User: The target is a STAS domain-containing protein from Gammaproteobacteria.

Target sequence: MSGARIVKRQQDELRVEGDLVFETVGPLLSEGVSLFGGGSRITIDLAGVGAIDSAGVALLLEWLSRARERGCSIAFRDVPDALWRIARLSNLDSLLPVAD

Starting minibinder: PSEAARERLYELYEETREEIEEMFARLREEHPEISEEEYDEAEAQIMAKFDMGFARRIANGEDEAHLRVLKRFADIEIAQVPN

Here is the predicted structure of the unmutated complex.
Amino acid sequence: MSGARIVKRQQDELRVEGDLVFETVGPLLSEGVSLFGGGSRITIDLAGVGAIDSAGVALLLEWLSRARERGCSIAFRDVPDALWRIARLSNLDSLLPVAD
Amino acid sequence: PSEAARERLYELYEETREEIEEMFARLREEHPEISEEEYDEAEAQIMAKFDMGFARRIANGEDEAHLRVLKRFADIEIAQVPN
């Protein structure tokens, strides 16, 4: 089981690497939120994500909520097919903002 | 974390377990074609993961935000039961 991490790529771009599963998402919550600055617009690149389960989707939704509280706009890039499948089955696919 | 913060966290944990039970009660009403055996198994598995996630949170001194992630996890899993 591989861990997961957040890599800051540019001023307003983050990349998630590793698995986004029940076992890995806990520490990522605060790590991501610590990077959500008020008034900023952040793209979160998911191209480096491996396995994903419902906890991964839960993390992304909580990040969106926490970013909104902080006045930060986030959007996702390169969302894995597995994540879209879970989102569609859970009627949540419209809630994930996608970056250009 | 303060004793008050831990007490609040336990209250939220218990409230969330009750919400999960209520969600399954409504799901049984909406989808009677799913067997009771399947419902019992799904509810037990989801609750066990929720309980385990909460136990880890207590051990790590983490806060209400992590409990919200666990609640979202349960919601997503429950939404998939009819599928």

Advisor: All structures and binding outcomes here are computational estimates, and none has been measured.

User: The first candidate changes M to E at position 23, a site in binder helix 1 with no steady target contact. Does that cost us any binding?

Advisor: Yes, predicted binding falls sharply, and the complex cannot be modelled reliably. A charge here may disturb the binder's own fold. The starting design remains the parent, the one we build on.

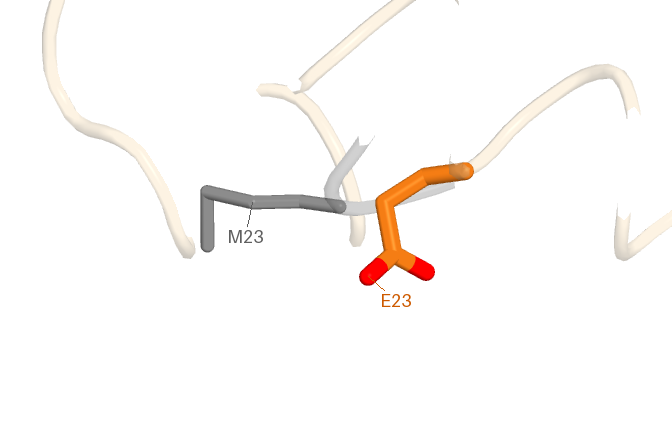
M to E at position 23, overlaid on the parent's pose, with the old side chain gray and the new one orange; target residues, blue in close-ups, are too distant to appear. These views use one predicted model apiece and draw its polar contacts as dashes; the text counts only contacts that most of the models share.

User: Take F to L at position 50 and Q to L at position 80. F50 in helix 2 has no regular target partner, while Q80 in helix 3 hydrogen-bonds to target S54. Is recognition compromised?

Advisor: No, it is predicted to be about the same. L80 trades that bond for packing against target L89, and L50 stays out of contact. Binder H66 gains a hydrogen bond to target S30, while V69 leaves target L29 and I76 loses its backbone bond to target S90. Gains and losses may cancel, and the parent stays.

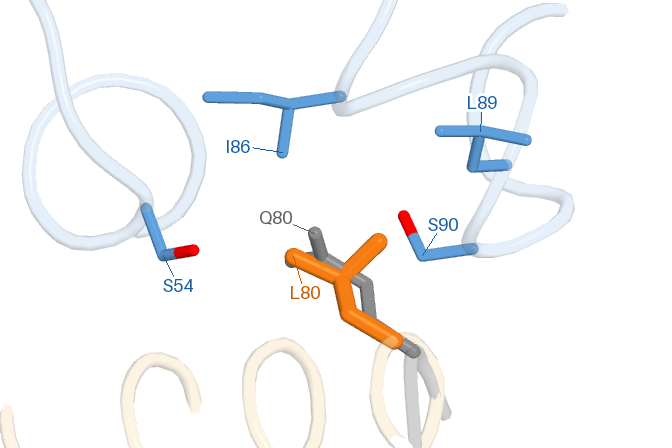
Q to L at position 80, with target S54, I86, L89 and S90.

User: H66 in helix 3 rests against target G26 and L29 and hydrogen-bonds to the G26 backbone. If built, would a candidate with H to Q at position 66 beat the parent?

Advisor: Most likely, yes: predicted binding improves, making this the parent. Glutamine, also a hydrogen-bond donor, keeps the same contacts, while binder V69 loses touch with target A58. The contacts do not explain the gain.

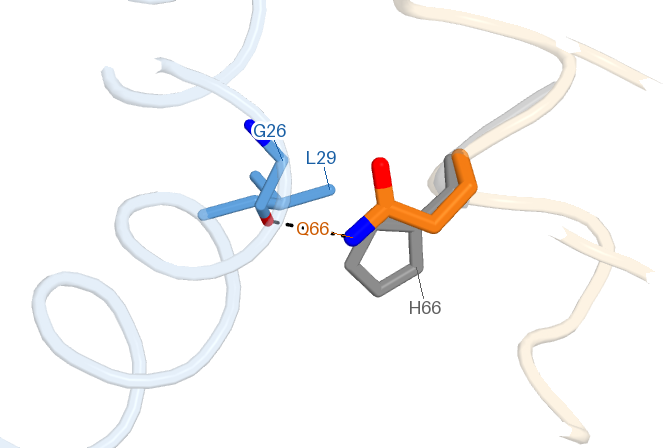
H to Q at position 66, beside target G26 and L29.

User: How would Y to E at position 10, with Q to H at position 66, change the interaction? Y10 in helix 1 lies outside the interface, and Q66 meets target G26 and L29.

Advisor: They are expected to weaken it, so we keep the parent. E10 finds no target partner, and H66 makes the same contacts as glutamine. Undoing the previous substitution plausibly contributes, though E10 may matter too.

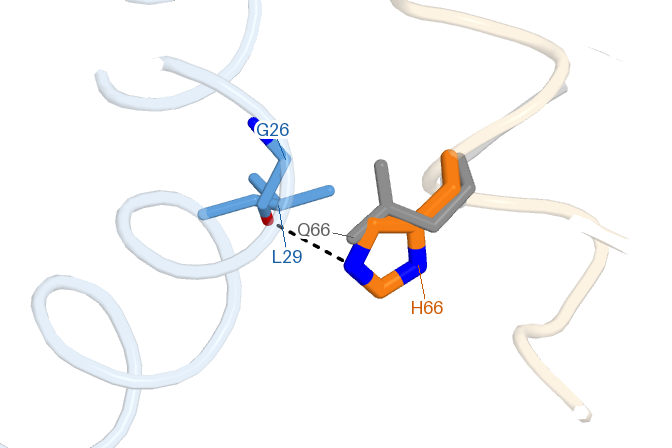
Q to H at position 66, beside target G26 and L29.

User: Does M to E at position 52, with L to F at position 67, improve binding? M52 in helix 2 leans on target F22, and L67 in helix 3 has no lasting target contact.

Advisor: Yes, by the predictions, and both are carried forward. E52 only grazes target F22, F67 remains off the target, and binder V69 regains target A58. The benefit may be indirect, perhaps through how the helices settle, and neither substitution can take sole credit.

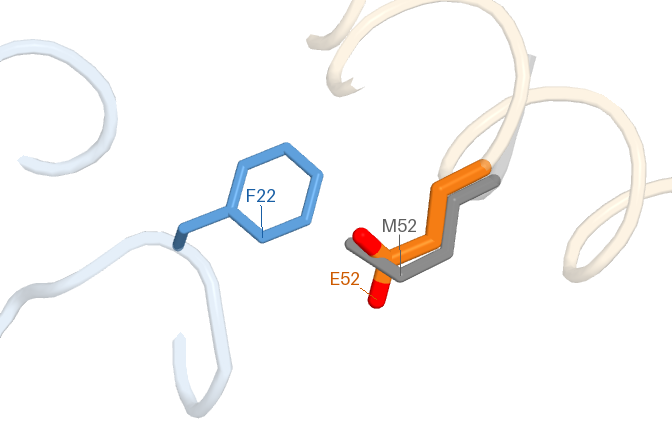
M to E at position 52, near target F22.

User: V69 in helix 3 sits against target L29, A58 and E62. Does V to M at position 69 cost us anything?

Advisor: No, modelled binding holds about level, and the parent is unchanged. The longer methionine keeps those neighbours and also reaches target V25 and L59. This largely hydrophobic patch seems to have room for it, without rewarding the extra contact.

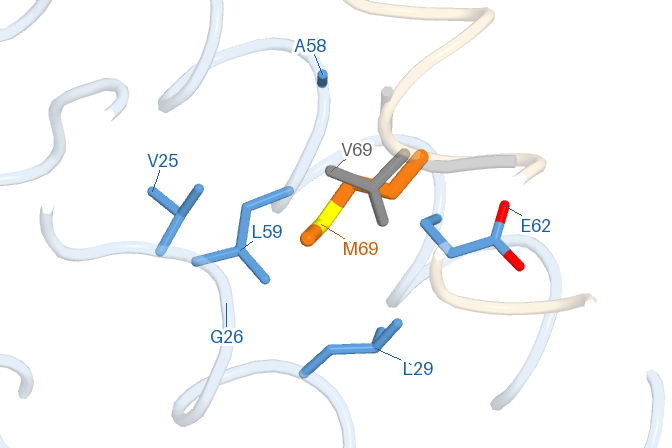
V to M at position 69, among target V25, G26, L29, A58, L59 and E62.

User: Also in helix 3, L70 touches target F22, and E77 contacts and hydrogen-bonds to target S54. Do L to S at position 70 and E to F at position 77 compromise recognition?

Advisor: Yes, severely in the prediction, so both are dropped. No dependable bound arrangement emerges. Serine offers an aromatic ring little nonpolar surface, and phenylalanine cannot replace glutamate's hydrogen bond, so either could be responsible.

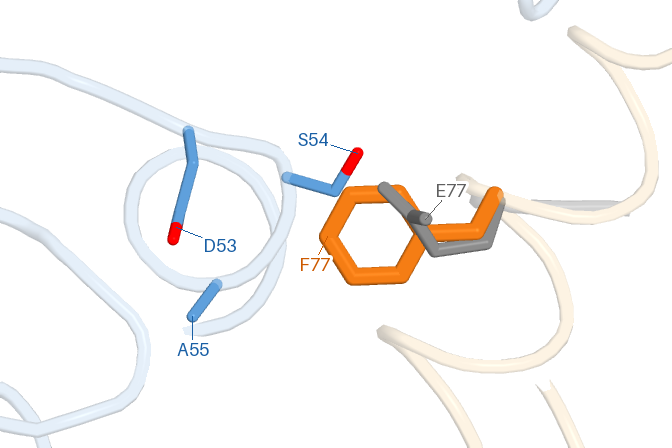
E to F at position 77, overlaid on the parent's pose, with target D53, S54 and A55.

User: G53 and R56 in helix 2 just brush target F22. Would a candidate with G to A at position 53 and R to E at position 56 outperform the parent?

Advisor: Probably not; its computed binding falls short, and it is set aside. A53 now presses on target F22 and binder R57 hydrogen-bonds to that residue's backbone, but E56 has no steady contact and V69 loses target A58. The added methyl or the reversed charge may shift how the binder sits.

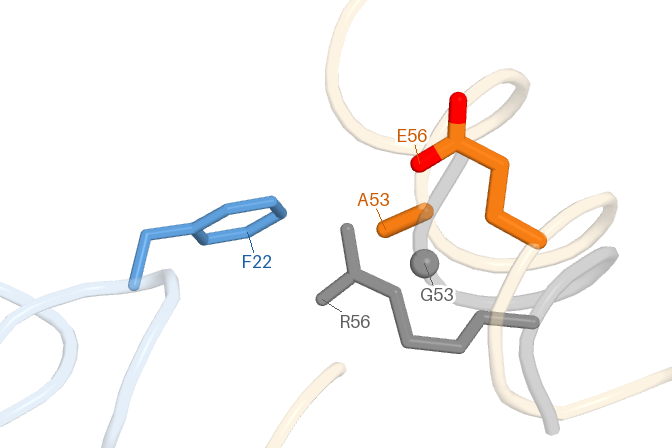
G to A at position 53 and R to E at position 56, around target F22.

User: How would Q to H at position 66 and Q to L at position 80 together change the interaction? Q66 meets target G26 and L29, and Q80 hydrogen-bonds to target S54.

Advisor: They are predicted to strengthen it, and this becomes the parent. H66 keeps glutamine's contacts and adds a hydrogen bond to target S30, while L80 makes hydrophobic contact with target L89. The S30 bond also appears in the earlier candidate carrying both H66 and L80. The two may cooperate, which could explain why histidine fares worse than glutamine in candidates with Q80.

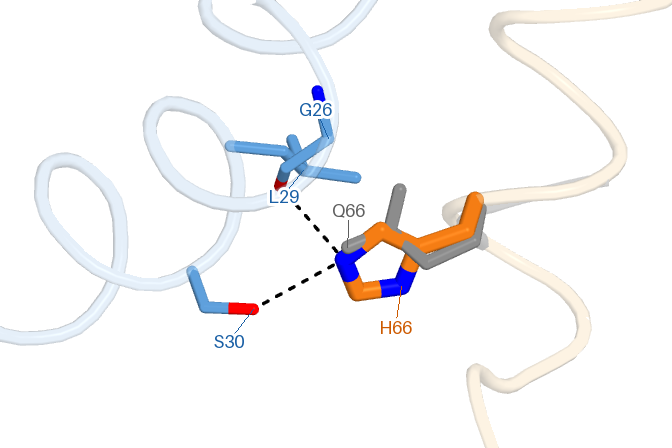
Q to H at position 66, with target G26, L29 and S30.

User: R72 in helix 3 lies against target A58, L61 and E62, forming a salt bridge with the last, and E77 bonds to target S54. Do R to K at position 72 and E to P at position 77 improve binding?

Advisor: No, predicted binding is far worse, and the parent stands. The binder has no trustworthy placement. Lysine preserves the charge, whereas proline removes a hydrogen-bonding side chain and tends to break helices. Proline is the likelier cause, though it is not tested alone.

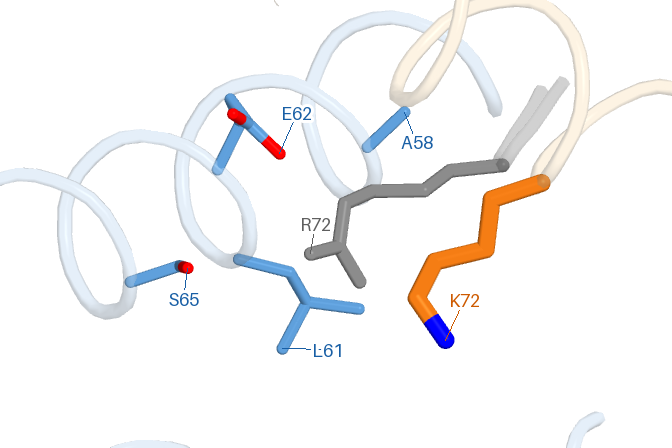
R to K at position 72, overlaid on the parent's pose, with target A58, L61, E62 and S65.

User: Is there a cost to L to M at position 70 with F to V at position 73? Both original helix 3 residues touch target F22, and F73 also meets target S54 and A55.

Advisor: Yes, modelled binding drops, so neither is kept. V73 retains the same neighbours, but M70 loses target F22, V69 loses target A58, and E77 no longer bonds to target S54. Valine probably fills the space less well than an aromatic ring.

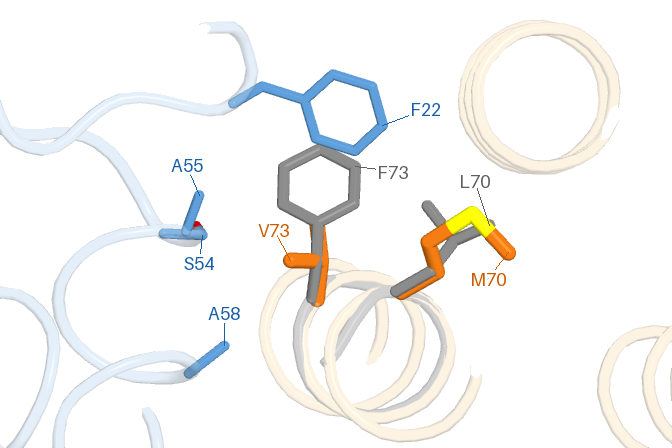
F to V at position 73 and L to M at position 70, with target F22, S54, A55 and A58.

User: The binder's own E62, in a loop, skims target G26, and L70 touches target F22. Do E to Y at position 62 and L to M at position 70 compromise recognition?

Advisor: Yes, predicted recognition suffers greatly, and the parent stays. Y62 settles against target G26 and M70 still meets target F22, so the contacts leave this loss unexplained.

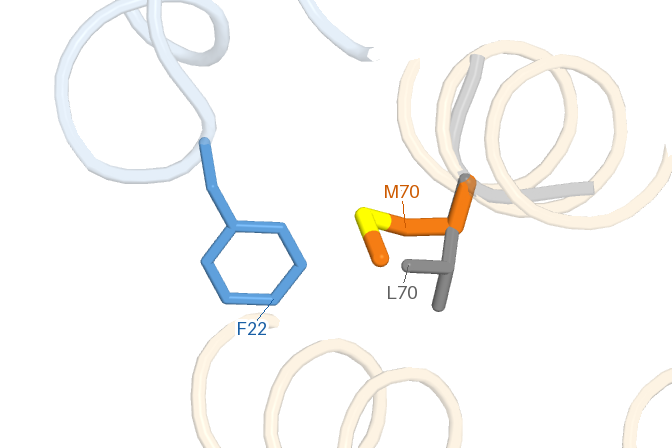
L to M at position 70, beside target F22.

User: In helix 3, R68 forms a salt bridge with target E62, close to target R66, and I76 nestles among target S54, V57, A58 and L92. Would R to H at position 68 plus I to V at position 76 beat the parent?

Advisor: Probably not; it is predicted to fall far short and is discarded. H68 hardly reaches target E62, and V76 keeps only target S54. Shortening both side chains removes a charge pair and hydrophobic packing together, and both losses probably matter.

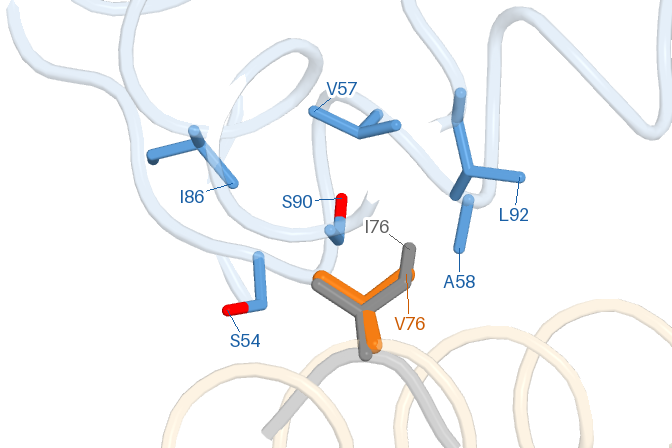
I to V at position 76, with target S54, V57, A58, I86, S90 and L92.

User: How would E to V at position 62 and L to I at position 80 affect the interaction? Binder E62 lightly touches target G26, and L80 rests on target L89.

Advisor: They would weaken it, according to the predictions, so the parent is retained. V62 has no stable contact, while I80 still meets target L89. Isoleucine's branching may suit the helix less well, or the loop may prefer a polar residue.

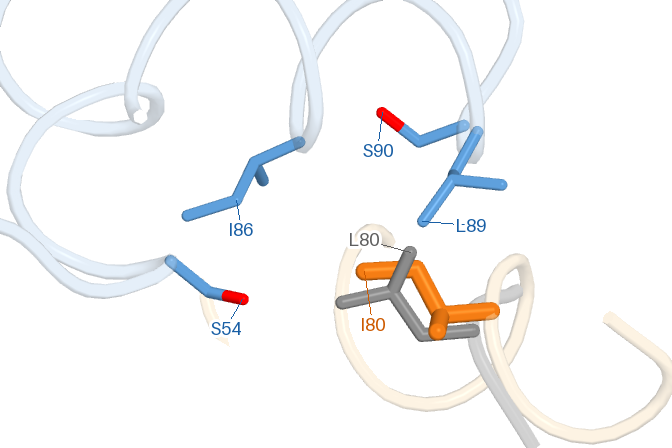
L to I at position 80, with target S54, I86, L89 and S90.

User: Do R to K at position 68 and L to Q at position 70 improve binding? R68 pairs with target E62, and L70 lies against target F22.

Advisor: No, computed binding is much worse, and neither goes forward. K68 touches target E62 without the salt bridge, and polar Q70 scarcely meets target F22. Positive charge alone may not replace arginine's reach, though the lost hydrophobic contact could matter as much.

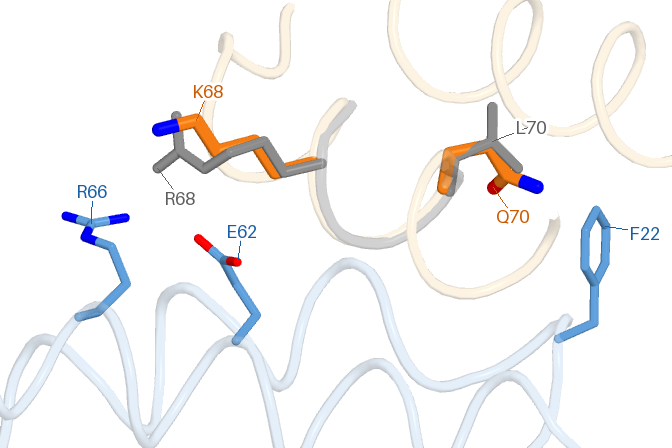
R to K at position 68 and L to Q at position 70, with target F22, E62 and R66.

User: Does R to K at position 68 with I to Q at position 76 cost us binding? These replace the partner of target E62 and the residue tucked among target S54, V57, A58 and L92.

Advisor: Yes, the expected loss is large, so we stay with the parent. No convincing complex is predicted. A polar amide probably suits that mostly nonpolar pocket poorly, and lysine may again miss the salt bridge.

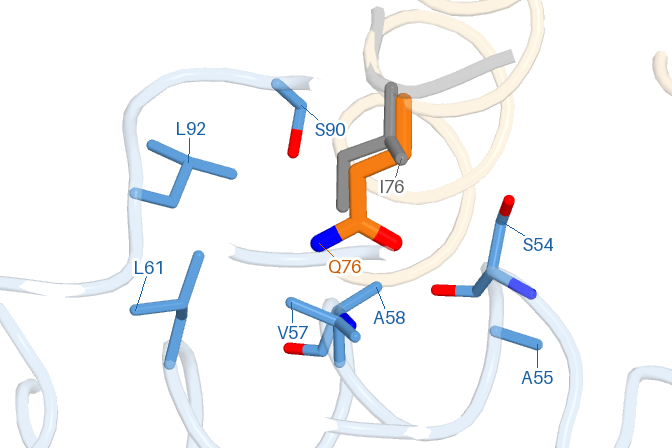
I to Q at position 76, overlaid on the parent's pose, with target residues including S54, V57, A58 and L92.

User: E18 in helix 1 makes no consistent target contact. Does E to Q at position 18 compromise recognition?

Advisor: No, predicted recognition is essentially unaffected, and the parent remains. Q18 also stays clear of the target, so this charge appears to matter little.

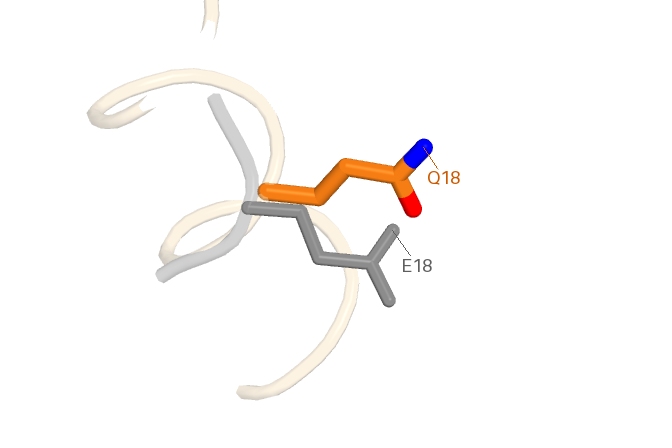
E to Q at position 18, with no target residue near enough to draw.

User: Would a candidate with E to V at position 52 and I to Y at position 76 beat the parent? E52 grazes target F22, and I76 occupies the pocket at target S54, V57, A58 and L92.

Advisor: Probably not; modelled binding is far poorer, and it is not adopted. Its position on the target is uncertain. Tyrosine may be too bulky for the pocket, although V52 could contribute.

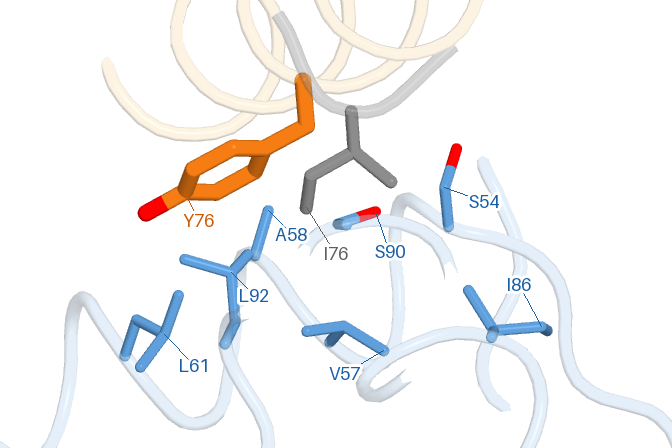
I to Y at position 76, with target residues including S54, V57, A58 and L92.

User: How would R to I at position 57 and R to E at position 72 change the interaction? R57 in helix 2 brushes target V25 and G26. R72 contacts target A58 and L61 and forms a salt bridge with target E62.

Advisor: They are predicted to strengthen it, and both are kept. E72 loses target E62 but still lies against A58 and L61, while I57 has no steady target contact. Binder E52 and R56 now close onto target F22, with R56 hydrogen-bonding to its backbone. That closer fit may outweigh the lost salt bridge, though the two substitutions' effects cannot be separated.

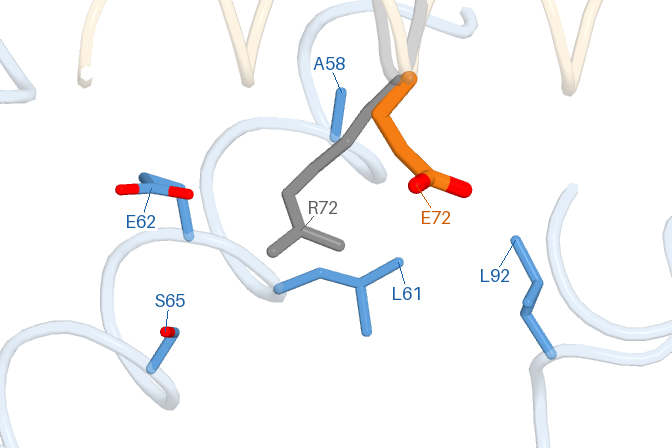
R to E at position 72, with target A58, L61, E62, S65 and L92.

User: Which design is best overall?

Advisor: That candidate, with predicted binding far better than the start and a confidently modelled interface. It carries M to E at position 52, R to I at position 57, L to F at position 67, R to E at position 72 and Q to L at position 80.

Final sequence: PSEAARERLYELYEETREEIEEMFARLREEHPEISEEEYDEAEAQIMAKFDEGFARIIANGEDEAHFRVLKEFADIEIALVPN

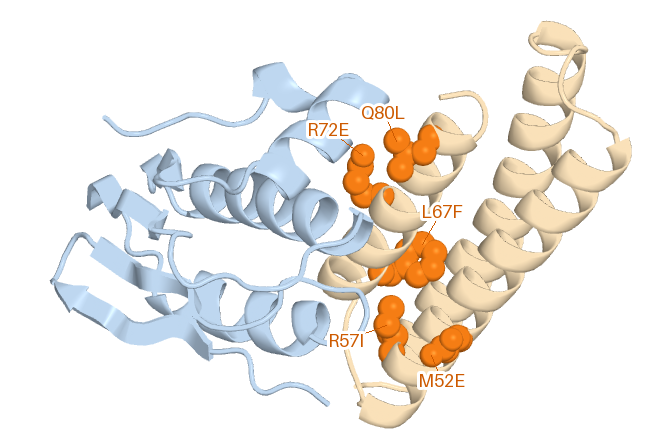
The final complex, with the target pale blue, the binder pale orange and side chains that differ from the start as orange spheres.

User: What does this target want from a binder?

Advisor: The predictions favor an interface carried by helix 3, with isoleucine at 76 against target V57, A58 and L92, an aromatic ring at 73 against target F22, and arginine at 68 pairing with target E62. Position 69 accepts nonpolar valine or methionine. H66, bonding to target G26 and S30, does well together with L80 on target L89, and E77 supplies a hydrogen bond to target S54. From helix 2, K49, E52 and R56 gather around target F22. A salt bridge from position 72 appears dispensable.

Most substitutions come in pairs, so individual blame is tentative. Still, the predictions argue against smaller, polar or much bulkier residues at 76, lysine or histidine at 68, proline or phenylalanine at 77, and glutamate at 23. They also favor keeping binder L70 and the loop's E62: neither is a steady contact in the final complex, yet every candidate replacing either fares worse.